Client: One target lysine sits amid antibody side chains, with a glutamate meeting its charge. These are the molecules.

The target, cob(I)yrinic acid a,c-diamide adenosyltransferase: MIILYTGDGKGKTTAALGAAIRALGYGERVIIIQFLKSWKTGETLFLEELKKKNKNIEYYHFGSKEFITKKQNIKEARRTSKNVRLINKGDKEKAEKALELFIKKTRQTKQTRKEQQKPFLIVLDEINLTIHFKLLNKRSVLKAIKQASKQGINIILTGRYAPKEFYEIADLITEMKSKKHPFDKGILAKKGIDF

The starting antibody Fv: VH: EVQLVESGGGLVQPGGSLRLSCAASGFTFRSYVMTWVRQAPGKGLEWIGYIIPKVGLTYYASWAKSRSTISRDTSKNTVYLQMGSLRAEDMAVYYCAREVAKEGSYIDAWGQGTTVTVSS VL: AIRMTQSPSSFSASTGDRVTITCQASESIDDELSWYQQKPGKAPKLLIYYADKLESGVPSRFSGSGSGTDFTLTISSLQPEDFATYYCAQNDSSGDQDTVFGGGTKVEIK

Modelled complex:
Amino acid sequence: MIILYTGDGKGKTTAALGAAIRALGYGERVIIIQFLKSWKTGETLFLEELKKKNKNIEYYHFGSKEFITKKQNIKEARRTSKNVRLINKGDKEKAEKALELFIKKTRQTKQTRKEQQKPFLIVLDEINLTIHFKLLNKRSVLKAIKQASKQGINIILTGRYAPKEFYEIADLITEMKSKKHPFDKGILAKKGIDF
Amino acid sequence: EVQLVESGGGLVQPGGSLRLSCAASGFTFRSYVMTWVRQAPGKGLEWIGYIIPKVGLTYYASWAKSRSTISRDTSKNTVYLQMGSLRAEDMAVYYCAREVAKEGSYIDAWGQGTTVTVSS
Amino acid sequence: AIRMTQSPSSFSASTGDRVTITCQASESIDDELSWYQQKPGKAPKLLIYYADKLESGVPSRFSGSGSGTDFTLTISSLQPEDFATYYCAQNDSSGDQDTVFGGGTKVEIK
């Protein structure tokens, strides 16, 4: 099953982590790969501790400690974060490493792999933006996702600006729309809710 | 057999509006992207926008965004284009097209077009 | 948005001629380029997708090449039915997700 969580509203990563928790509750193997971001949040603190104690979860993060964006978005991004910069070559290299890891974790041989080592669920957090920023080749990503899905691996794709091809391949699509946001009224991000 | 049939063209006055329909048949409507393209007399092809019928998501060319609405009715396998504040330069043949979006995207089928004339 | 520059805008040719039409993108689009044929009073028709893949039912005298920013449509031996206008297009769903057409190339009988 391929699941797409997209839209400009909050909740995309949280929904993916909720699905991961459900799968772990049934003893399934889960892999979480976060693209584009490498800063500490409530969920990263929890996942770093959880992976030390739970053999069924793997957690990886690739990306910048800074919020990255395009030229036309730089002013708006700076209104919400002080640690913002433009996309650079290093961001592409980190995204490519994350995709390579995904492919490795889905690659199985009939002789060396058993059902215990095949992940039940892989979360590709912020993968949508890697395509939007042209950090990853869209057709390479689509091929990797389809090959993993043919092996029976469930995949969650998250992020804003999903390419239209993700809508085609997804079996379940949830679009989260922003209707009202506290920052529009000058309310700052709240620890434990927003980060 | 894939068929796309546009309708709703005709004569409109400047400042008026148009509402075009595209009836789709011969394929699974929800499995494709549907696109509007226009062509002014003696001019090239100009993309207007698309809709993903499965979810109703739309994208528009920057020039069209402020005055255009693309919508669909999945029960009728039909896509619509509404455009307001019409001008002489909006005189064109309006095409509905089907777009494959699997490993990349391209338009693989076109309707016959419907003509919109803007009078002076 | 990405700009597509198509050359030439028109030219005259004879049956049997080898015809080459070029298309240039303002930034890399990898191989996400398609070619269309349009005859007067008719809708466009797909010839080539993914820069070099021939659509089913299109004669093998049509071929496409290129990647990145520079693309070429070739007709190896022009036939009477090939006198038409040709358009390139890119459908880059990464980035701005726009479709952008080239200006067109009219192939006229000499």
């Amino acid at each position: 099953m391929i699941i797409l969580y997209t839209g400009d509203g909050k909740g995309k990563t949280t929904a993916a982590l909720g699905a991961a928790i459900r799968a772990l509750g049934y003893g399934e193997r889960v892999i979480i790969i976060q693209f584009l971001k490498s800063w500490k949040t409530g969920e990263t603190l929890f996942l770093e501790e959880l992976k030390k104690k739970n053999k069924n979860i793997e957690y990886y993060h690739f990306g910048s400690k800074e919020f990255i964006t395009k030229k036309q978005n730089i002013k708006e991004a700076r209104r919400t974060s002080k640690n913002v910069r433009l996309i650079n070559k290093g961001d592409k290299e980190k995204a490519e490493k994350a995709l390579e890891l995904f492919i490795k974790k889905t690659r199985q041989t009939k002789q060396t792999r058993k059902e215990q080592q095949k992940p039940f669920l892989i979360v590709l957090d912020e993968i949508n933006l890697t395509i939007h920023f042209k950090l990853l080749n869209k057709r390479s990503v689509l091929k990797a996702i389809k090959q993993a899905s043919k092996q029976g691996i469930n995949i969650i794709l998250t992020g804003r600006y999903a390419p239209k091809e993700f809508y085609e391949i997804a079996d379940l699509i949830t679009e989260m729309k922003s209707k009202k946001h506290p920052f529009d009224k000058g309310i700052l991000a709240k620890k434990g809710i927003d980060f | 057999e894939v068929q796309l049939v546009e309708s709703g063209g005709g004569l409109v006055q400047p400042g008026g509006s148009l509402r075009l329909s595209c009836a789709a048949s011969g394929f699974t409507f929800r499995s494709y992207v549907m696109t509007w393209v226009r062509q002014a007399p003696g001019k090239g092809l100009e993309w207007i926008g698309y809709i993903i019928p499965k979810v109703g998501l739309t994208y528009y060319a920057s020039w069209a965004k402020s005055r255009s609405t693309i919508s669909r009715d999945t029960s009728k396998n039909t896509v619509y284009l509404q455009m307001g504040s019409l001008r002489a330069e909006d005189m064109a043949v309006y095409y509905c097209a089907r777009e494959v979006a699997k490993e990349g995207s391209y338009i693989d089928a076109w309707g016959q077009g419907t003509t919109v004339t803007v009078s002076s | 948005a990405i700009r597509m520059t198509q050359s030439p805008s028109s030219f005259s040719a004879s049956t049997g001629d080898r015809v080459t039409i070029t298309c240039q993108a303002s930034e890399s689009i990898d191989d996400e380029l398609s070619w269309y044929q349009q005859k007067p009073g008719k809708a466009p028709k797909l010839l080539i997708y993914y820069a070099d893949k021939l659509e089913s039912g299109v004669p093998s005298r049509f071929s496409g090449s290129g990647s990145g920013t520079d693309f070429t449509l070739t007709i190896s031996s022009l036939q009477p039915e090939d006198f038409a206008t040709y358009y390139c297009a890119q459908n880059d769903s990464s980035g701005d997700q726009d479709t952008v057409f080239g200006g067109g190339t009219k192939v006229e009988i000499k």

Consultant: That is Lys164, on a helix, paired with HC Glu99. HC and LC denote the antibody's heavy and light chains, each numbered sequentially; residues without either label are the target's. All structures and binding effects here are computed, not measured. Each design is compared with the best so far, the reference.

Client: HC Ser105, in CDR-H3, grazes Lys164 and Glu165. Does S105R strengthen binding?

Consultant: No, predicted binding gets far weaker, and no reliable pose emerges. Arginine may be too bulky here, and brings positive charge near Lys164.

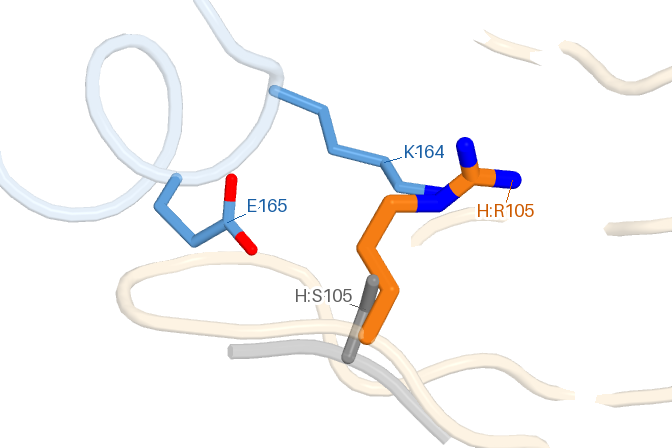
HC S105R laid onto the earlier pose beside Lys164 and Glu165, with the old side chain gray, the new orange and target residues blue. Here and below, any dashes link polar atoms that lie close in one sampled model; the text follows the consensus of the predictions, so the two can differ.

Client: LC Ser28, in CDR-L1, brushes Lys134. Is S28T tolerated without loss of affinity?

Consultant: Yes, with predicted affinity about unchanged. Threonine makes no lasting contact, so this side chain probably contributes little. The reference stays.

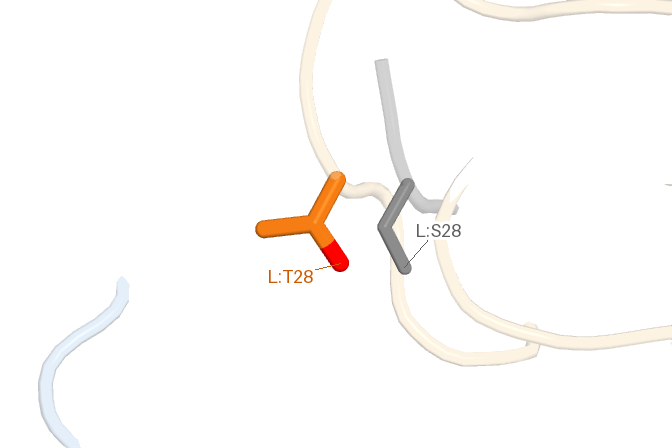
LC S28T, with no target residue near enough to draw.

Client: HC Tyr32, in CDR-H1, lightly touches Glu168. How's binding affected by Y32R?

Consultant: Very negatively, the prediction says, with no dependable pose. A nearby glutamate doesn't guarantee arginine a salt bridge, and the ring may support the antibody's own loops.

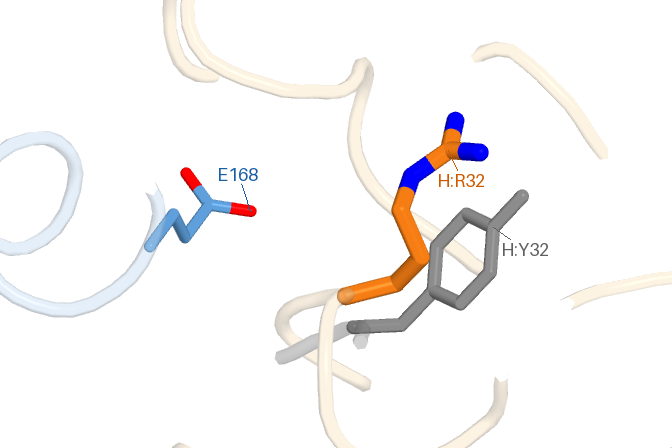
HC Y32R near Glu168.

Client: HC Ala101, in CDR-H3, rests against Lys164 and Glu165. What happens to binding in the A101K variant?

Consultant: It likely goes down sharply; the complex has no convincing pose. A snug spot beside Lys164 presumably cannot take another long, positive side chain.

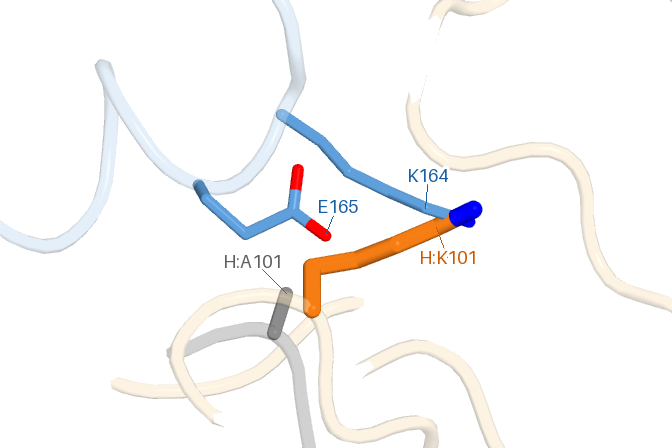
HC A101K laid onto the earlier pose beside Lys164 and Glu165.

Client: HC Ser31, in CDR-H1, just reaches Glu168. Rate S31D as a modification.

Consultant: Neutral for binding, most likely. Aspartate sits near Glu168's like charge, and HC Lys54 loses contact with Ala170 and Ile173, apparently at little cost. The starting design remains the reference.

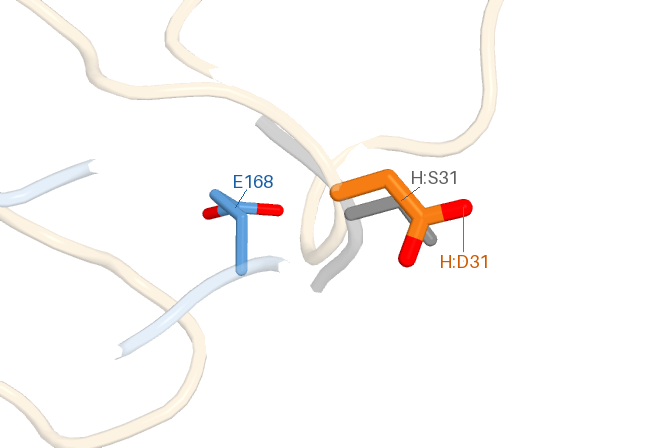
HC S31D near Glu168.

Client: HC Tyr50, in CDR-H2, lies against Lys164. Does Y50F strengthen binding?

Consultant: Yes, it is predicted to, and this becomes the reference. Phenylalanine keeps the packing, while LC Asn91 gains a hydrogen bond to Lys164 and HC Lys54 leaves Ile173. The ring seems sufficient against the lysine's hydrocarbon stem, and dropping the hydroxyl may let neighbours settle better.

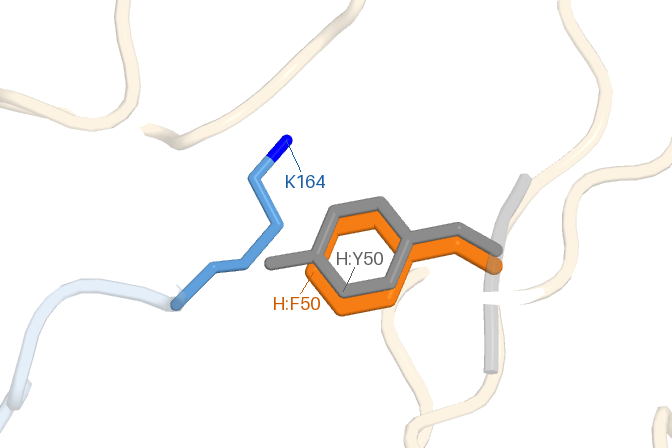
HC Y50F beside Lys164.

Client: LC Gln97, in CDR-L3, hydrogen-bonds to the backbone of Ala162 and Lys164. Is Q97H tolerated?

Consultant: No, affinity is lost in the model. Histidine only skims Ala162, Pro163 and Lys164, and contacts with Tyr167 and Lys134 fall away elsewhere. Its rigid ring probably cannot reach the backbone as glutamine's flexible amide does.

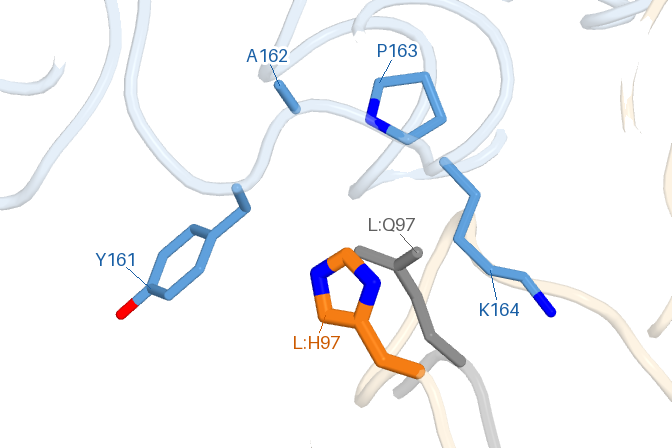
LC Q97H beside Tyr161, Ala162, Pro163 and Lys164.

Client: LC Tyr50, in CDR-L2, leans on Arg139, and LC Ser94, in CDR-L3, on Lys134. How's binding affected by Y50W with S94D?

Consultant: It isn't, really, as modelled. Tryptophan still covers Arg139, while aspartate hydrogen-bonds to His132 and packs against Tyr161. However, LC Glu27 loses its salt bridge to Lys134, so gains and losses may cancel. Neither swap is kept.

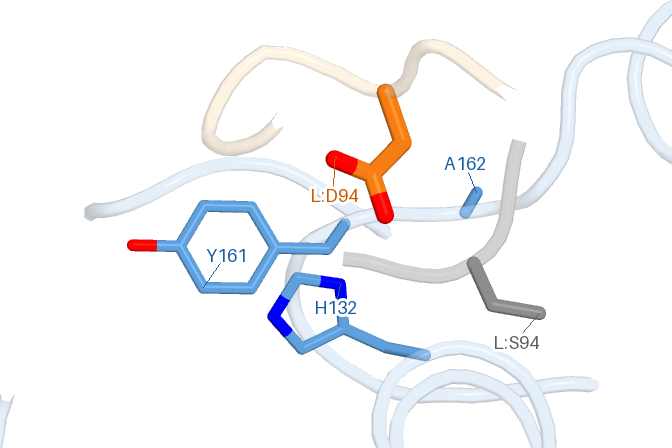
LC S94D near His132, Tyr161 and Ala162, with the old binder laid onto the new pose.

Client: LC Asp92, in CDR-L3, has only a glancing contact with Lys134 in the reference. What happens to binding with D92S?

Consultant: It likely goes up, giving a new reference. Serine hydrogen-bonds to Lys164 and, through its backbone, to Lys138, which LC Ser93 releases. HC Val33 also packs against Glu168. Even among lysines, a small, well-placed hydroxyl can apparently outdo a loosely paired acid.

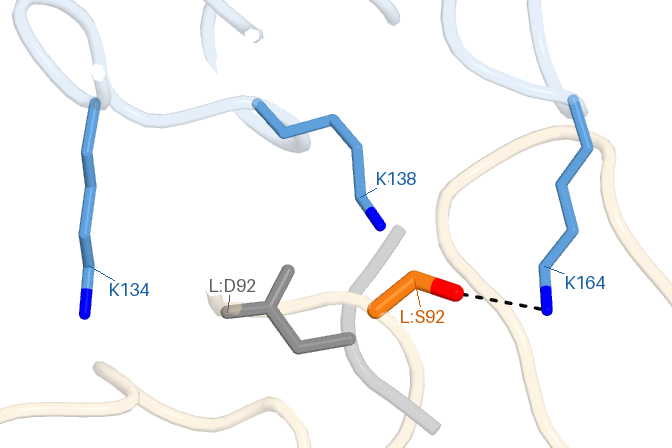
LC D92S among Lys134, Lys138 and Lys164.

Client: HC Glu103, in CDR-H3, packs against Lys146 and forms a salt bridge with it, while its backbone bonds to Arg139. Rate E103D.

Consultant: Harmful to binding, most likely. Both polar links survive, but the packing on Lys146 goes. Glutamate's extra methylene seems to provide useful reach and contact along this helix.

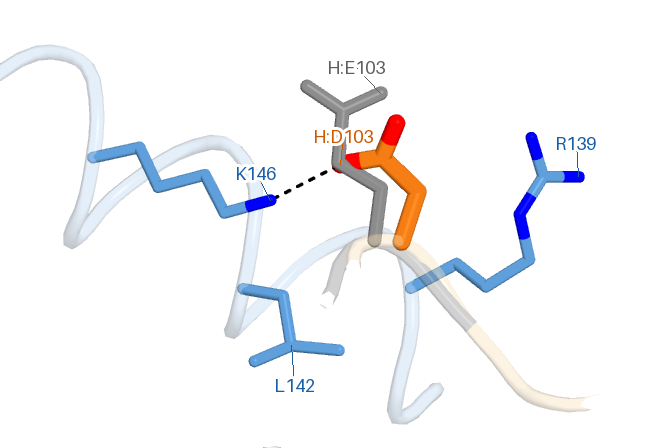
HC E103D beside Arg139, Leu142 and Lys146.

Client: HC Lys102, in CDR-H3, hydrogen-bonds to Glu168's backbone. LC Gln97 holds the backbone of Ala162 and Lys164 and touches Pro163. Does HC K102T with LC Q97I strengthen binding?

Consultant: No, predicted binding gets much weaker, without a trustworthy pose. Threonine is short and isoleucine's side chain cannot hydrogen-bond, so both anchors may be lost. The blame can't be divided between them.

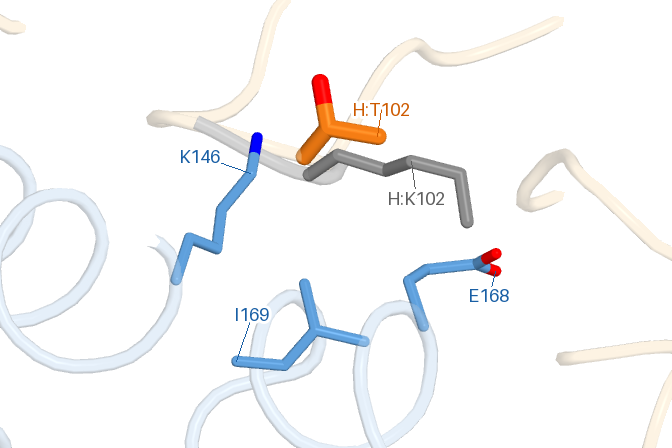
HC K102T near Lys146, Glu168 and Ile169.

Client: Back to LC Tyr50, lying against Arg139. Is Y50A tolerated?

Consultant: No, the expected loss of affinity is large. Alanine hardly reaches Arg139, and HC contacts around Glu168 rearrange. Since the tryptophan-containing design holds up, a broad aromatic face against the arginine is probably what matters.

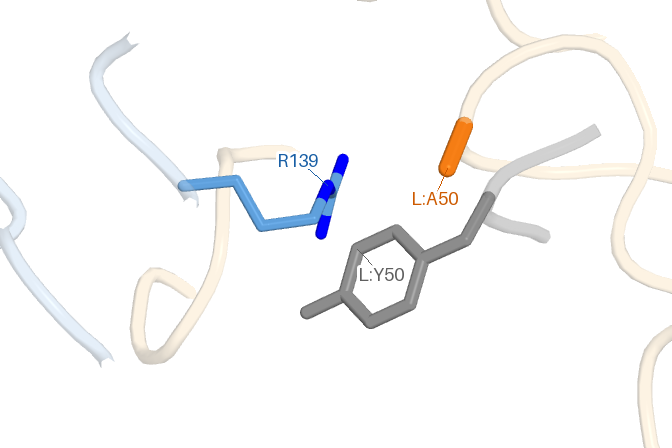
LC Y50A near Arg139.

Client: LC Asn91, in CDR-L3, now only grazes Lys138 and Lys164. How's binding affected by N91Q?

Consultant: Negatively, by prediction. Glutamine touches both just as faintly, while HC Lys54 loses its bond to Glu168's backbone. The local contacts don't explain the drop.

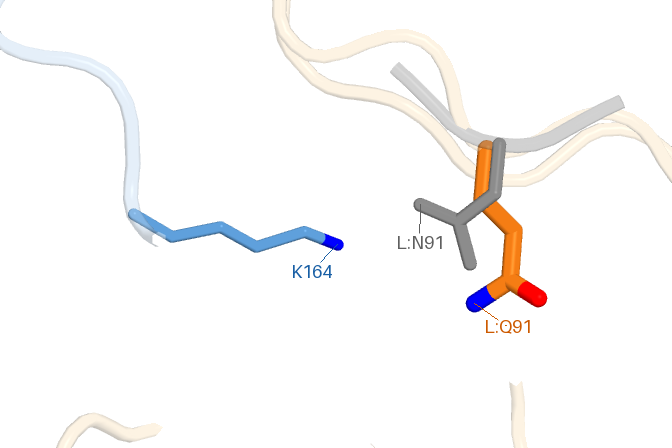
LC N91Q near Lys164.

Client: LC Asp30, in CDR-L1, hydrogen-bonds to Asn137, while LC Ser94 now has no consistent partner. What happens to binding with D30W plus S94G?

Consultant: It likely goes up, and the pair enters the reference. Tryptophan spreads over Lys134, Leu136 and Asn137, glycine brushes Lys134, and LC Glu32 no longer sits close to Glu165's like charge. The ring may cover this loop's nonpolar surface, or glycine may relax CDR-L3; neither swap can be credited alone.

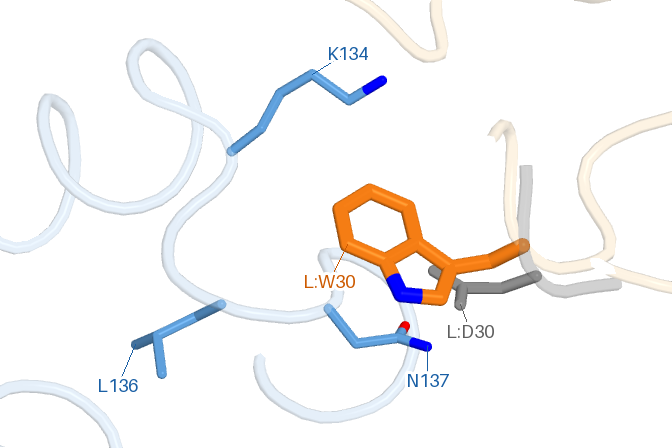
LC D30W beside Lys134, Leu136 and Asn137.

Client: LC Glu55, by CDR-L2, has no regular contact with the target. Rate E55Q.

Consultant: Neutral for binding, most likely. Glutamine finds no partner either, so the charge here seems unimportant. The reference stays.

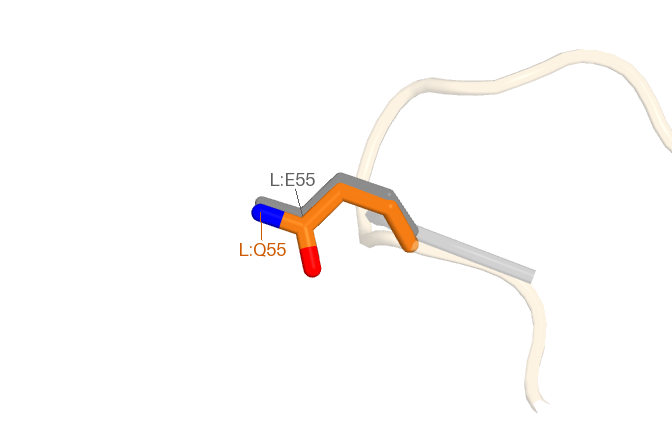
LC E55Q, with no target residue within drawing range.

Client: Which design comes out best overall?

Consultant: The one carrying HC Y50F with LC D92S, D30W and S94G. Its predicted binding is far better than the start's, and its interface is modelled confidently.

Its sequence: VH: EVQLVESGGGLVQPGGSLRLSCAASGFTFRSYVMTWVRQAPGKGLEWIGFIIPKVGLTYYASWAKSRSTISRDTSKNTVYLQMGSLRAEDMAVYYCAREVAKEGSYIDAWGQGTTVTVSS VL: AIRMTQSPSSFSASTGDRVTITCQASESIWDELSWYQQKPGKAPKLLIYYADKLESGVPSRFSGSGSGTDFTLTISSLQPEDFATYYCAQNSSGGDQDTVFGGGTKVEIK

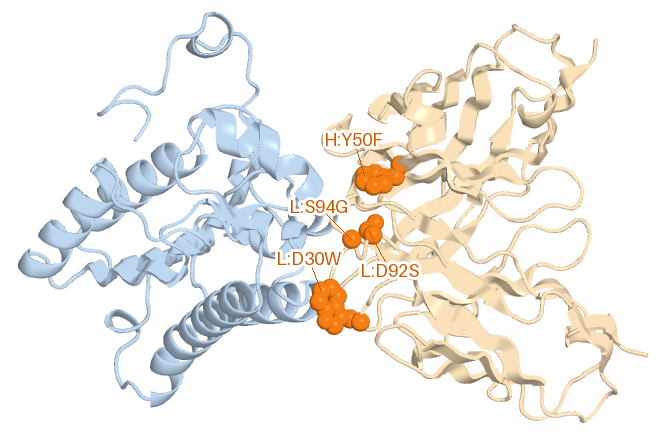
The final complex, target pale blue and binder pale orange, with side chains that differ from the start as orange spheres.

Client: So what does this target want from a binder?

Consultant: The predictions favor enclosing Lys164 with nonpolar side chains at HC Phe50, Ile52 and Val33, an acid at HC Glu99 and a small hydroxyl at LC Ser92, while LC Gln97's amide holds the backbone. Tyr167 takes aliphatic packing from CDR-H2 and a backbone bond from HC Lys54.

They also favor an aromatic at LC Tyr50 against Arg139, and LC Trp30 over the Leu136 loop, at least alongside LC Gly94. Acids meet the basic residues: LC Glu27 with Lys134, LC Glu32 with Lys138, LC Asp31 with Arg139, and full-length HC Glu103 with Lys146.

They argue against long, positive replacements for HC Tyr32, Ala101 or Ser105, against lengthening LC Asn91, and against giving up LC Gln97's amide or LC Tyr50's aromatic face.